The starting design is a 68-residue, three-helix minibinder set against an HTH hxlR-type domain-containing protein.

Target: MVSQTEPAAGNQTVSNGWDRDLVPDTRGETRHPEPTCPVEVALAAVGGRWTTLLLRELMHGPRSFGQLRAALPALSAKVLSERLTRLALDELIECRRQKGFPSHTVYRLTAAGQTLKPLLIELYRTGDALLRETSAHCGRSGT

Starting design: GMSAESLIEFLEVQVRVLEEDDDGSEDDRKAIEALRQIAEYAKRTGAREAKAALRDFAYYLDRVFDRY

Modelled complex:
């Protein structure tokens, strides 16, 4: 008779409607930011300065290290190397030797890495909306 | 998961890139040497142990080369 079903002990505000779109299963009912929570997984994948720009570039296709440097000229080679290392450890990118003479190495998104595309699109759209809402709130009373 | 061969190739590329961009600093030398040692470690032990070592070292790289 230990079951206290009413307090669920899960999320503080589990409810019907839109919240099920955000927390569709029990993995999101945690009260702590656990690494296996899908939201935490997505946040980790895109986190860090430069990461979304690097991912966006790779969504155009395979790129050599030099091509990534040219596309992101303000990013130092050391930071680029670190970001690629993290993405590779998370299996979001892979390194492939490209045929040619001389042959060279390119980086490309894995199938897992490609799942990030809708998230990047929505990050932009949401950021744009936030800019409009906060600009309007900052006191533009008329046109 | 990344195979041992893929991980070794990845690490060797990272070493080459950092060597070409080496500014002679102590941090650059330490980073290059650590990546070389992890690549050699991967050849002896396989991908699992080498990935664990690389993950610890990637935290160091993030703190040294990228400031928020």
């Amino acid at each position: 008779m230990v079951s206290q079903t009413e307090p669920a002990a899960g999320n503080q505000t589990v409810s019907n409607g839109w919240d099920r779109d955000l927390v569709p299963d029990t993995r999101g009912e945690t009260r702590h930011p656990e690494p296996t929570c899908p939201v935490e997984v997505a946040l980790a994948a895109v986190g860090g300065r430069w990461t979304t720009l690097l991912l966006r570039e790779l969504m155009h296709g395979p790129r050599s290290f030099g091509q990534l440097r040219a596309a992101l000229p303000a990013l130092s080679a050391k930071v680029l190397s670190e970001r690629l290392t993290r993405l590779a450890l998370d299996e979001l990118i892979e390194c492939r030797r490209q045929k040619g003479f001389p042959s060279h190495t390119v980086y490309r998104l894995t199938a897992a890495g490609q799942t990030l595309k809708p998230l990047l699109i929505e990050l932009y759209r949401t950021g744009d909306a936030l800019l409009r809402e906060t600009s309007a709130h900052c006191g533009r009373s008329g046109t | 998961g990344m195979s041992a061969e893929s991980l070794i190739e990845f690490l060797e590329v990272q070493v080459r890139v950092l060597e070409e961009d080496d500014d002679g600093s102590e941090d650059d030398r330490k980073a290059i040497e650590a990546l070389r040692q992890i690549a050699e470690y991967a050849k002896r032990t396989g991908a699992r142990e080498a990935k664990a070592a690389l993950r610890d070292f990637a935290y160091y790289l993030d703190r040294v080369f990228d400031r928020y």

The binder's first helix lays Phe10 against target Leu84, Thr85, Ala88, Cys95 and Tyr107. Its second helix reaches target Lys78, and its third runs along the target helix carrying Glu82, Thr85 and Leu89. All structures and binding outcomes here are computer predictions, not measurements.

Q: Binder Lys51 touches target Leu89 and pairs with Glu91, while binder Phe65 rests on target Lys78. Are Lys51 to Ile and Phe65 to Ile expected to increase affinity?

A: No; a decrease is expected. The mutant has no reliable pose, so the lost salt bridge and aromatic ring are only possible causes.

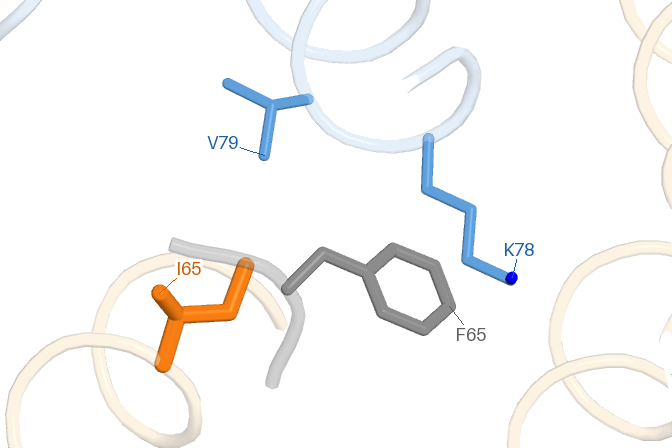
Binder Phe65 to Ile, laid onto the earlier pose near target Lys78 and Val79, with the old side chain gray, the new one orange and target residues blue. Dashes in these pictures mark polar contacts in a single prediction; some don't hold up in repeat predictions, and the text doesn't count them.

Q: Asp28, in the binder's second helix, forms a salt bridge with target Lys78. Does Asp28 to Val leave predicted binding better or worse?

A: Worse. Where the mutant sits is uncertain, but valine cannot pair with a charge, which may explain the drop.

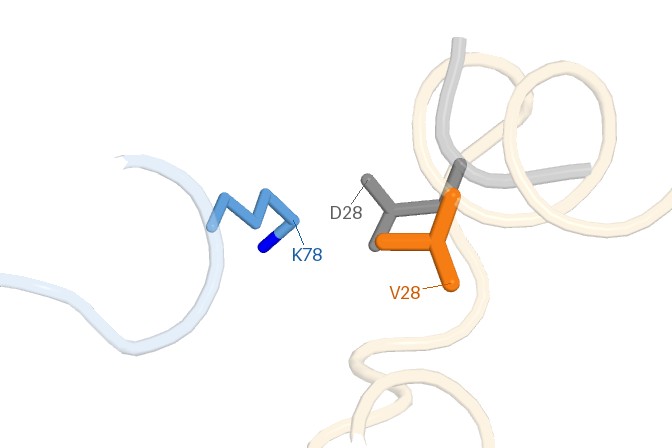
Binder Asp28 to Val, laid onto the earlier pose beside target Lys78.

Q: Binder Ala58, in the third helix, grazes target Thr85 and Leu89, and binder Phe65 touches target Lys78. Would you tag Ala58 to Leu with Phe65 to Tyr as better, worse or a tie?

A: Better, by prediction, and it becomes the running best. Leu58 lies against target Glu82, Thr85 and Arg86, while Tyr65 keeps the lysine contact. Leucine plausibly fills space that alanine leaves empty, though neither substitution is tested alone.

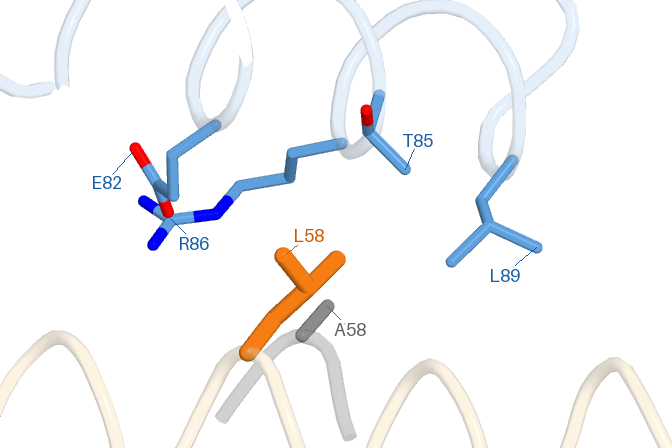
Binder Ala58 to Leu, with target Glu82, Thr85, Arg86 and Leu89.

Q: Binder Leu18 nestles against target Ala77, Lys78 and Ser81, and binder Lys51 against target Leu89. If the running best acquires Leu18 to Phe and Lys51 to Arg, which way does predicted binding move?

A: Downward, most likely. No dependable pose emerges. The ring may be too bulky for leucine's place, but the arginine could also be responsible.

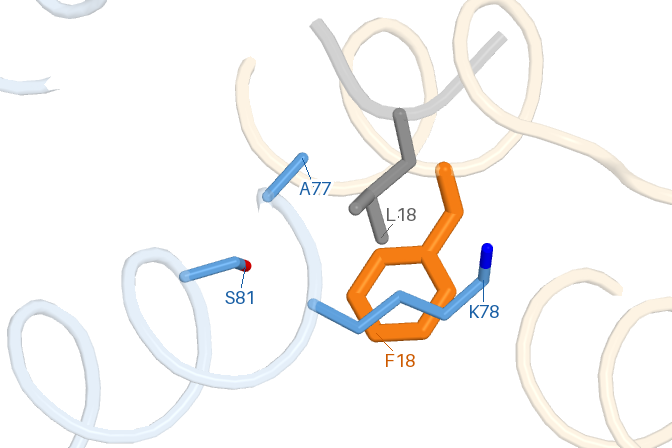
Binder Leu18 to Phe, with target Ala77, Lys78 and Ser81.

Q: Binder Phe10 spans the patch around target Ala88 and Tyr107, and binder Asp28 pairs with target Lys78. Are Phe10 to Leu and Asp28 to Arg expected to raise affinity?

A: No; it is expected to fall. Leu10 reaches only target Ala88, and Arg28 finds no lasting partner. The lost packing and charge pair probably outweigh new hydrogen bonds from binder Gln14.

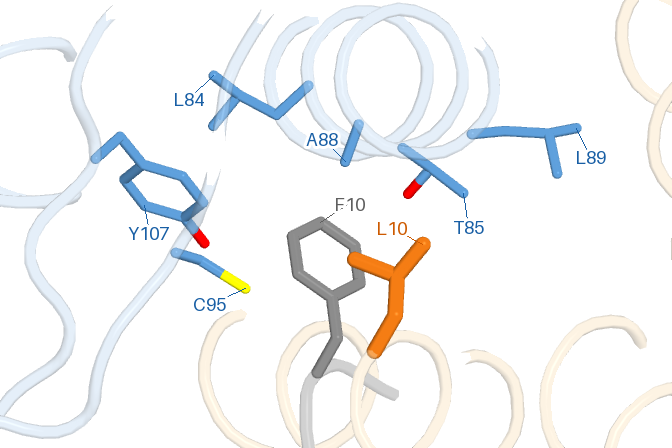
Binder Phe10 to Leu, with target Leu84, Thr85, Ala88, Cys95 and Tyr107.

Q: Binder Arg16 brushes target Thr105, and binder Leu61 leans on target Glu82. Do Arg16 to Lys and Leu61 to Lys leave binding better or worse than in the running best?

A: Neither; predicted binding looks about equal. Lys16 makes no stable contact. Lys61 forms a salt bridge with target Glu82 but lies near target Lys78, whose repulsion may cancel the gain.

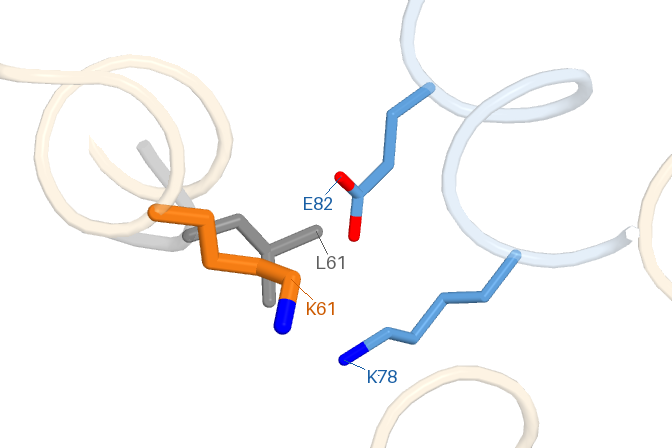
Binder Leu61 to Lys, with target Lys78 and Glu82.

Q: Binder Asp21 pairs with target Arg69 and touches Ala77, while binder Arg16 skims target Thr105. Is Arg16 to Met with Asp21 to Glu better, worse or a tie?

A: A predicted tie. Met16 does not engage the target, and Glu21 keeps the aspartate's contacts, suggesting that either acid serves.

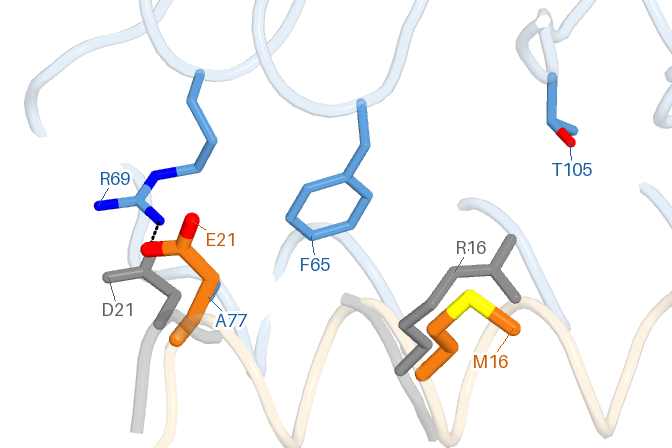
Binder Asp21 to Glu and Arg16 to Met, with target Arg69, Ala77 and Thr105.

Q: Suppose the only substitution is Arg16 to Glu, at that same glancing contact with target Thr105. Where does predicted binding go?

A: Probably nowhere. Glu16 gains a salt bridge with target Arg97, yet this position seems indifferent to charge, perhaps because water competes for pairs at an interface's edge.

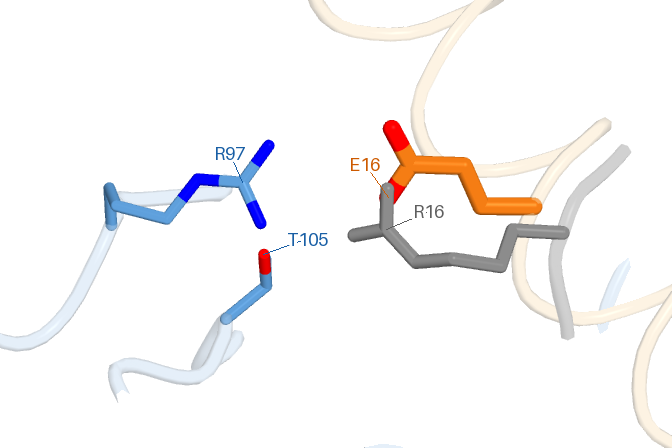
Binder Arg16 to Glu, with target Arg97 and Thr105.

Q: Binder Gln14 hydrogen-bonds to target Ser81 and Tyr107, while binder Arg55 touches target Leu89 and pairs with Asp90. Are Gln14 to Asn and Arg55 to Thr expected to increase affinity?

A: No; a large decrease is expected. The mutant cannot be placed with any certainty. Both new side chains are shorter and may miss their partners, and threonine also lacks the charge.

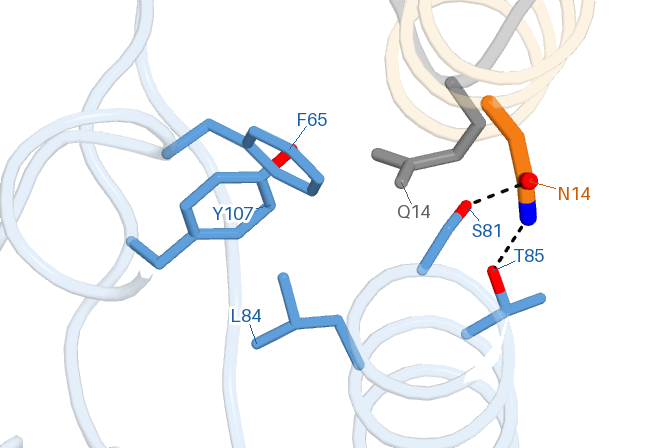
Binder Gln14 to Asn, with target Ser81, Thr85 and Tyr107.

Q: Binder Val17 touches the target's Phe65, and binder Phe57 has no consistent target partner. Do Val17 to Asn and Phe57 to Tyr leave predicted binding better or worse?

A: Far better, and both join the running best. Asn17 stays against target Phe65 and adds a hydrogen bond to target Tyr107, while Tyr57 still lacks a partner. That bond, which valine's side chain cannot make, is a plausible cause, though the tyrosine may contribute.

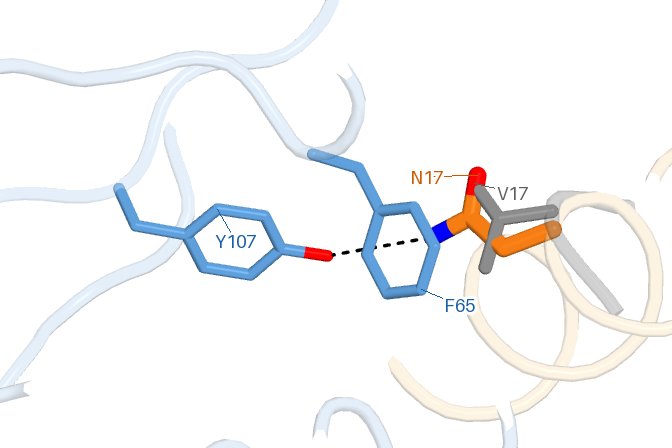
Binder Val17 to Asn, with target Phe65 and Tyr107.

Q: Binder Phe10 now covers target Thr85, Ala88, Cys95 and Tyr107, and binder Asp27 just reaches target Lys78. Which tag fits Phe10 to Met with Asp27 to Glu: better, worse or tie?

A: Worse, as modelled. Glu27 settles against target Lys78, but Met10 keeps only target Thr85 and Ala88. As with leucine, giving up the broad ring probably costs packing.

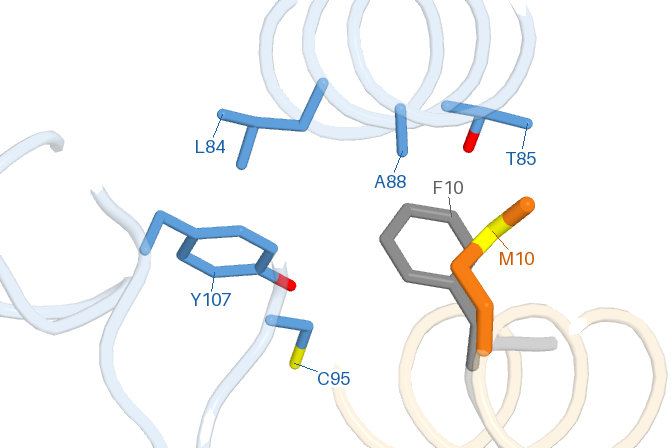
Binder Phe10 to Met, with target Thr85, Ala88, Cys95 and Tyr107.

Q: Binder Val13 meets target Thr105, and binder Leu54 lies on target Thr85 and Leu89. With Val13 to Phe and Leu54 to Val, which way would predicted binding move?

A: Sharply downward. Phe13 adds contacts with target Cys95 and Arg97, while Val54 loses target Thr85. The ring may crowd its site, the shorter valine may leave a gap, or both.

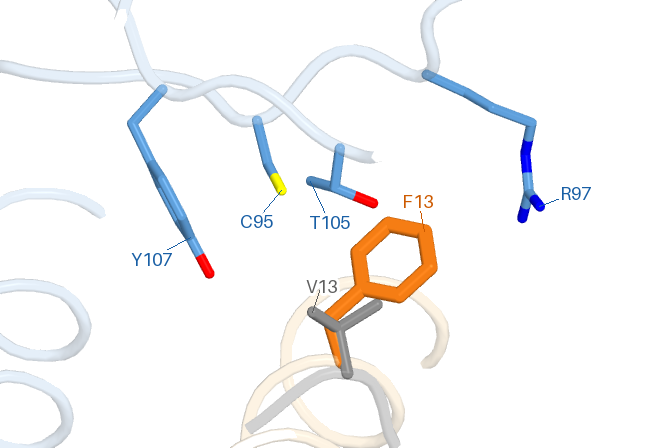
Binder Val13 to Phe, with target Cys95, Arg97 and Thr105.

Q: Binder Leu61, in the third helix, rests on target Glu82. Is Leu61 to Glu expected to increase affinity?

A: Yes, an increase is expected, and this mutant becomes the running best. Glu61 forms a salt bridge with target Lys78 despite lying near the like-charged Glu82, and binder Tyr57 gains a hydrogen bond to that target glutamate. Since the mutant with lysine here only ties, target Lys78 may be the more rewarding charge to pair with.

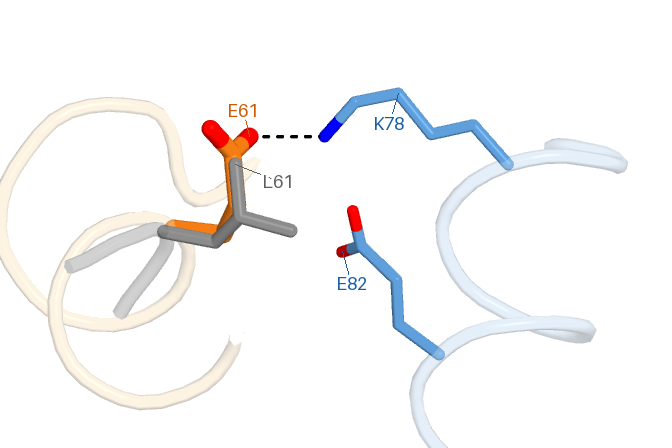
Binder Leu61 to Glu, with target Lys78 and Glu82.

Q: Binder Val13 still touches target Thr105, and binder Leu54 target Thr85 and Leu89. Do Val13 to Glu and Leu54 to Glu leave predicted binding better or worse?

A: Far worse. Both glutamates keep those neighbours, and Glu13 even hydrogen-bonds to target Thr105, so their contacts do not explain the drop. A likely cost is stripping water from charges at sites that held nonpolar side chains.

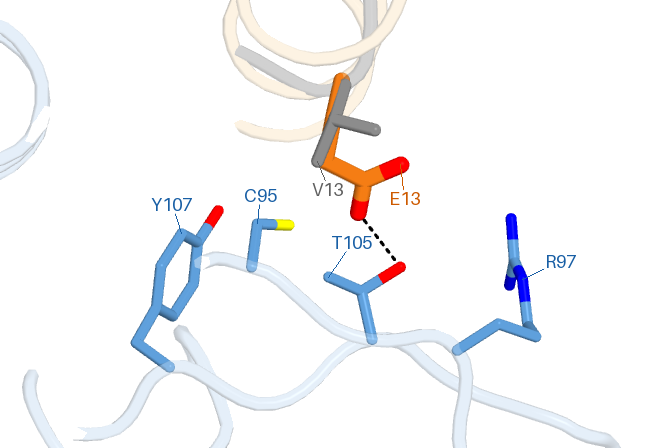
Binder Val13 to Glu, with target Cys95, Arg97 and Thr105.

Q: Binder Arg67, in the closing loop, has no regular target contact, while binder Val13 sits on target Thr105. Is Val13 to Ile with Arg67 to Asn better, worse or a tie?

A: A computed tie. Ile13 trades target Thr105 for Cys95, and Asn67 remains unengaged. Isoleucine is probably similar enough to valine to fit.

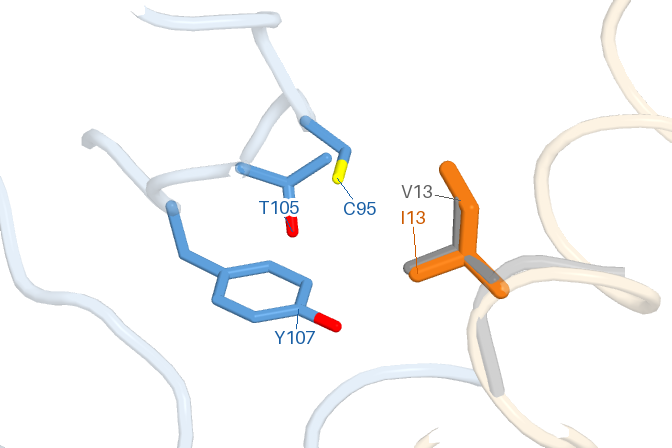
Binder Val13 to Ile, with target Cys95, Thr105 and Tyr107.

Q: Binder Ala31, in the second helix, touches target Lys78. If the running best takes Ala31 to Ser and Arg67 to Asn, where does predicted binding move?

A: It probably stays flat. Ser31 only grazes target Lys78 and Glu82, and Asn67 now touches target Val79. Binder Tyr57 loses its hydrogen bond to target Glu82, hinting that this bond is dispensable.

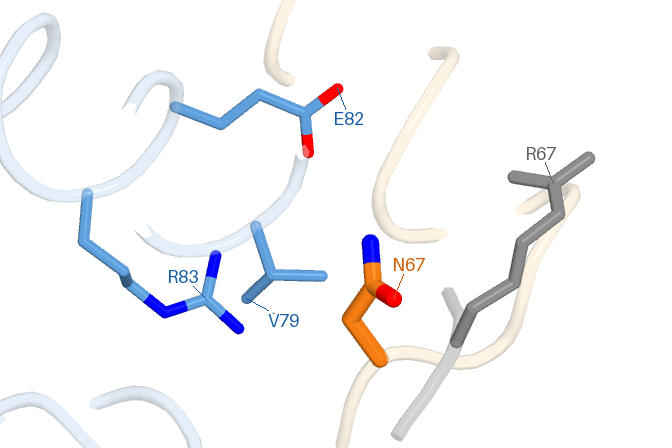
Binder Arg67 to Asn, with the old binder laid onto the new pose near target Val79, Glu82 and Arg83.

The best design overall carries Val17 to Asn, Phe57 to Tyr, Ala58 to Leu, Leu61 to Glu and Phe65 to Tyr, and is predicted to bind far better than the start.

Final design: GMSAESLIEFLEVQVRNLEEDDDGSEDDRKAIEALRQIAEYAKRTGAREAKAALRDYLYYEDRVYDRY

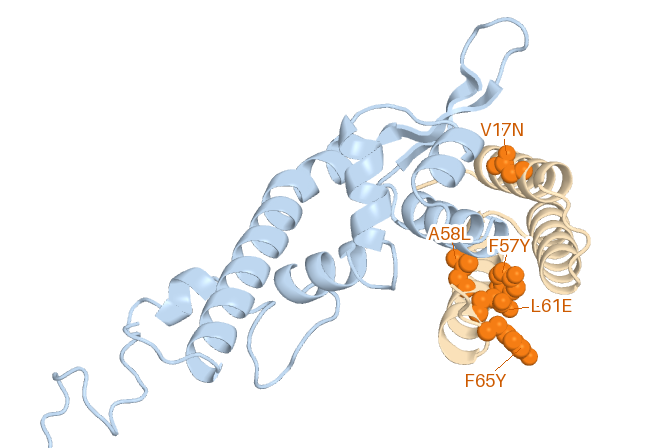
The whole final complex, with the target pale blue, the binder pale orange and side chains that differ from the start as orange spheres.

On the binder's first helix, the predictions favor an aromatic ring at position 10, a compact nonpolar side chain at 13, and amides, Gln14 and Asn17, that hydrogen-bond to target Tyr107. Leucine suits position 18, either acid serves at 21, and 16 tolerates variety. On the third helix they favor leucines at 54 and 58 around target Thr85, Arg55 facing target Asp90, and Glu61 paired with target Lys78.

They disfavor losing the ring at binder position 10, placing one at 13 or 18, shortening 14, 54 or 55, and putting acids at 13 or 54. Replacing binder Asp28 also fares poorly while it pairs with target Lys78. Most of these preferences are inferred from paired substitutions, so the most direct lesson from the predictions is to offer target Lys78 an acidic partner.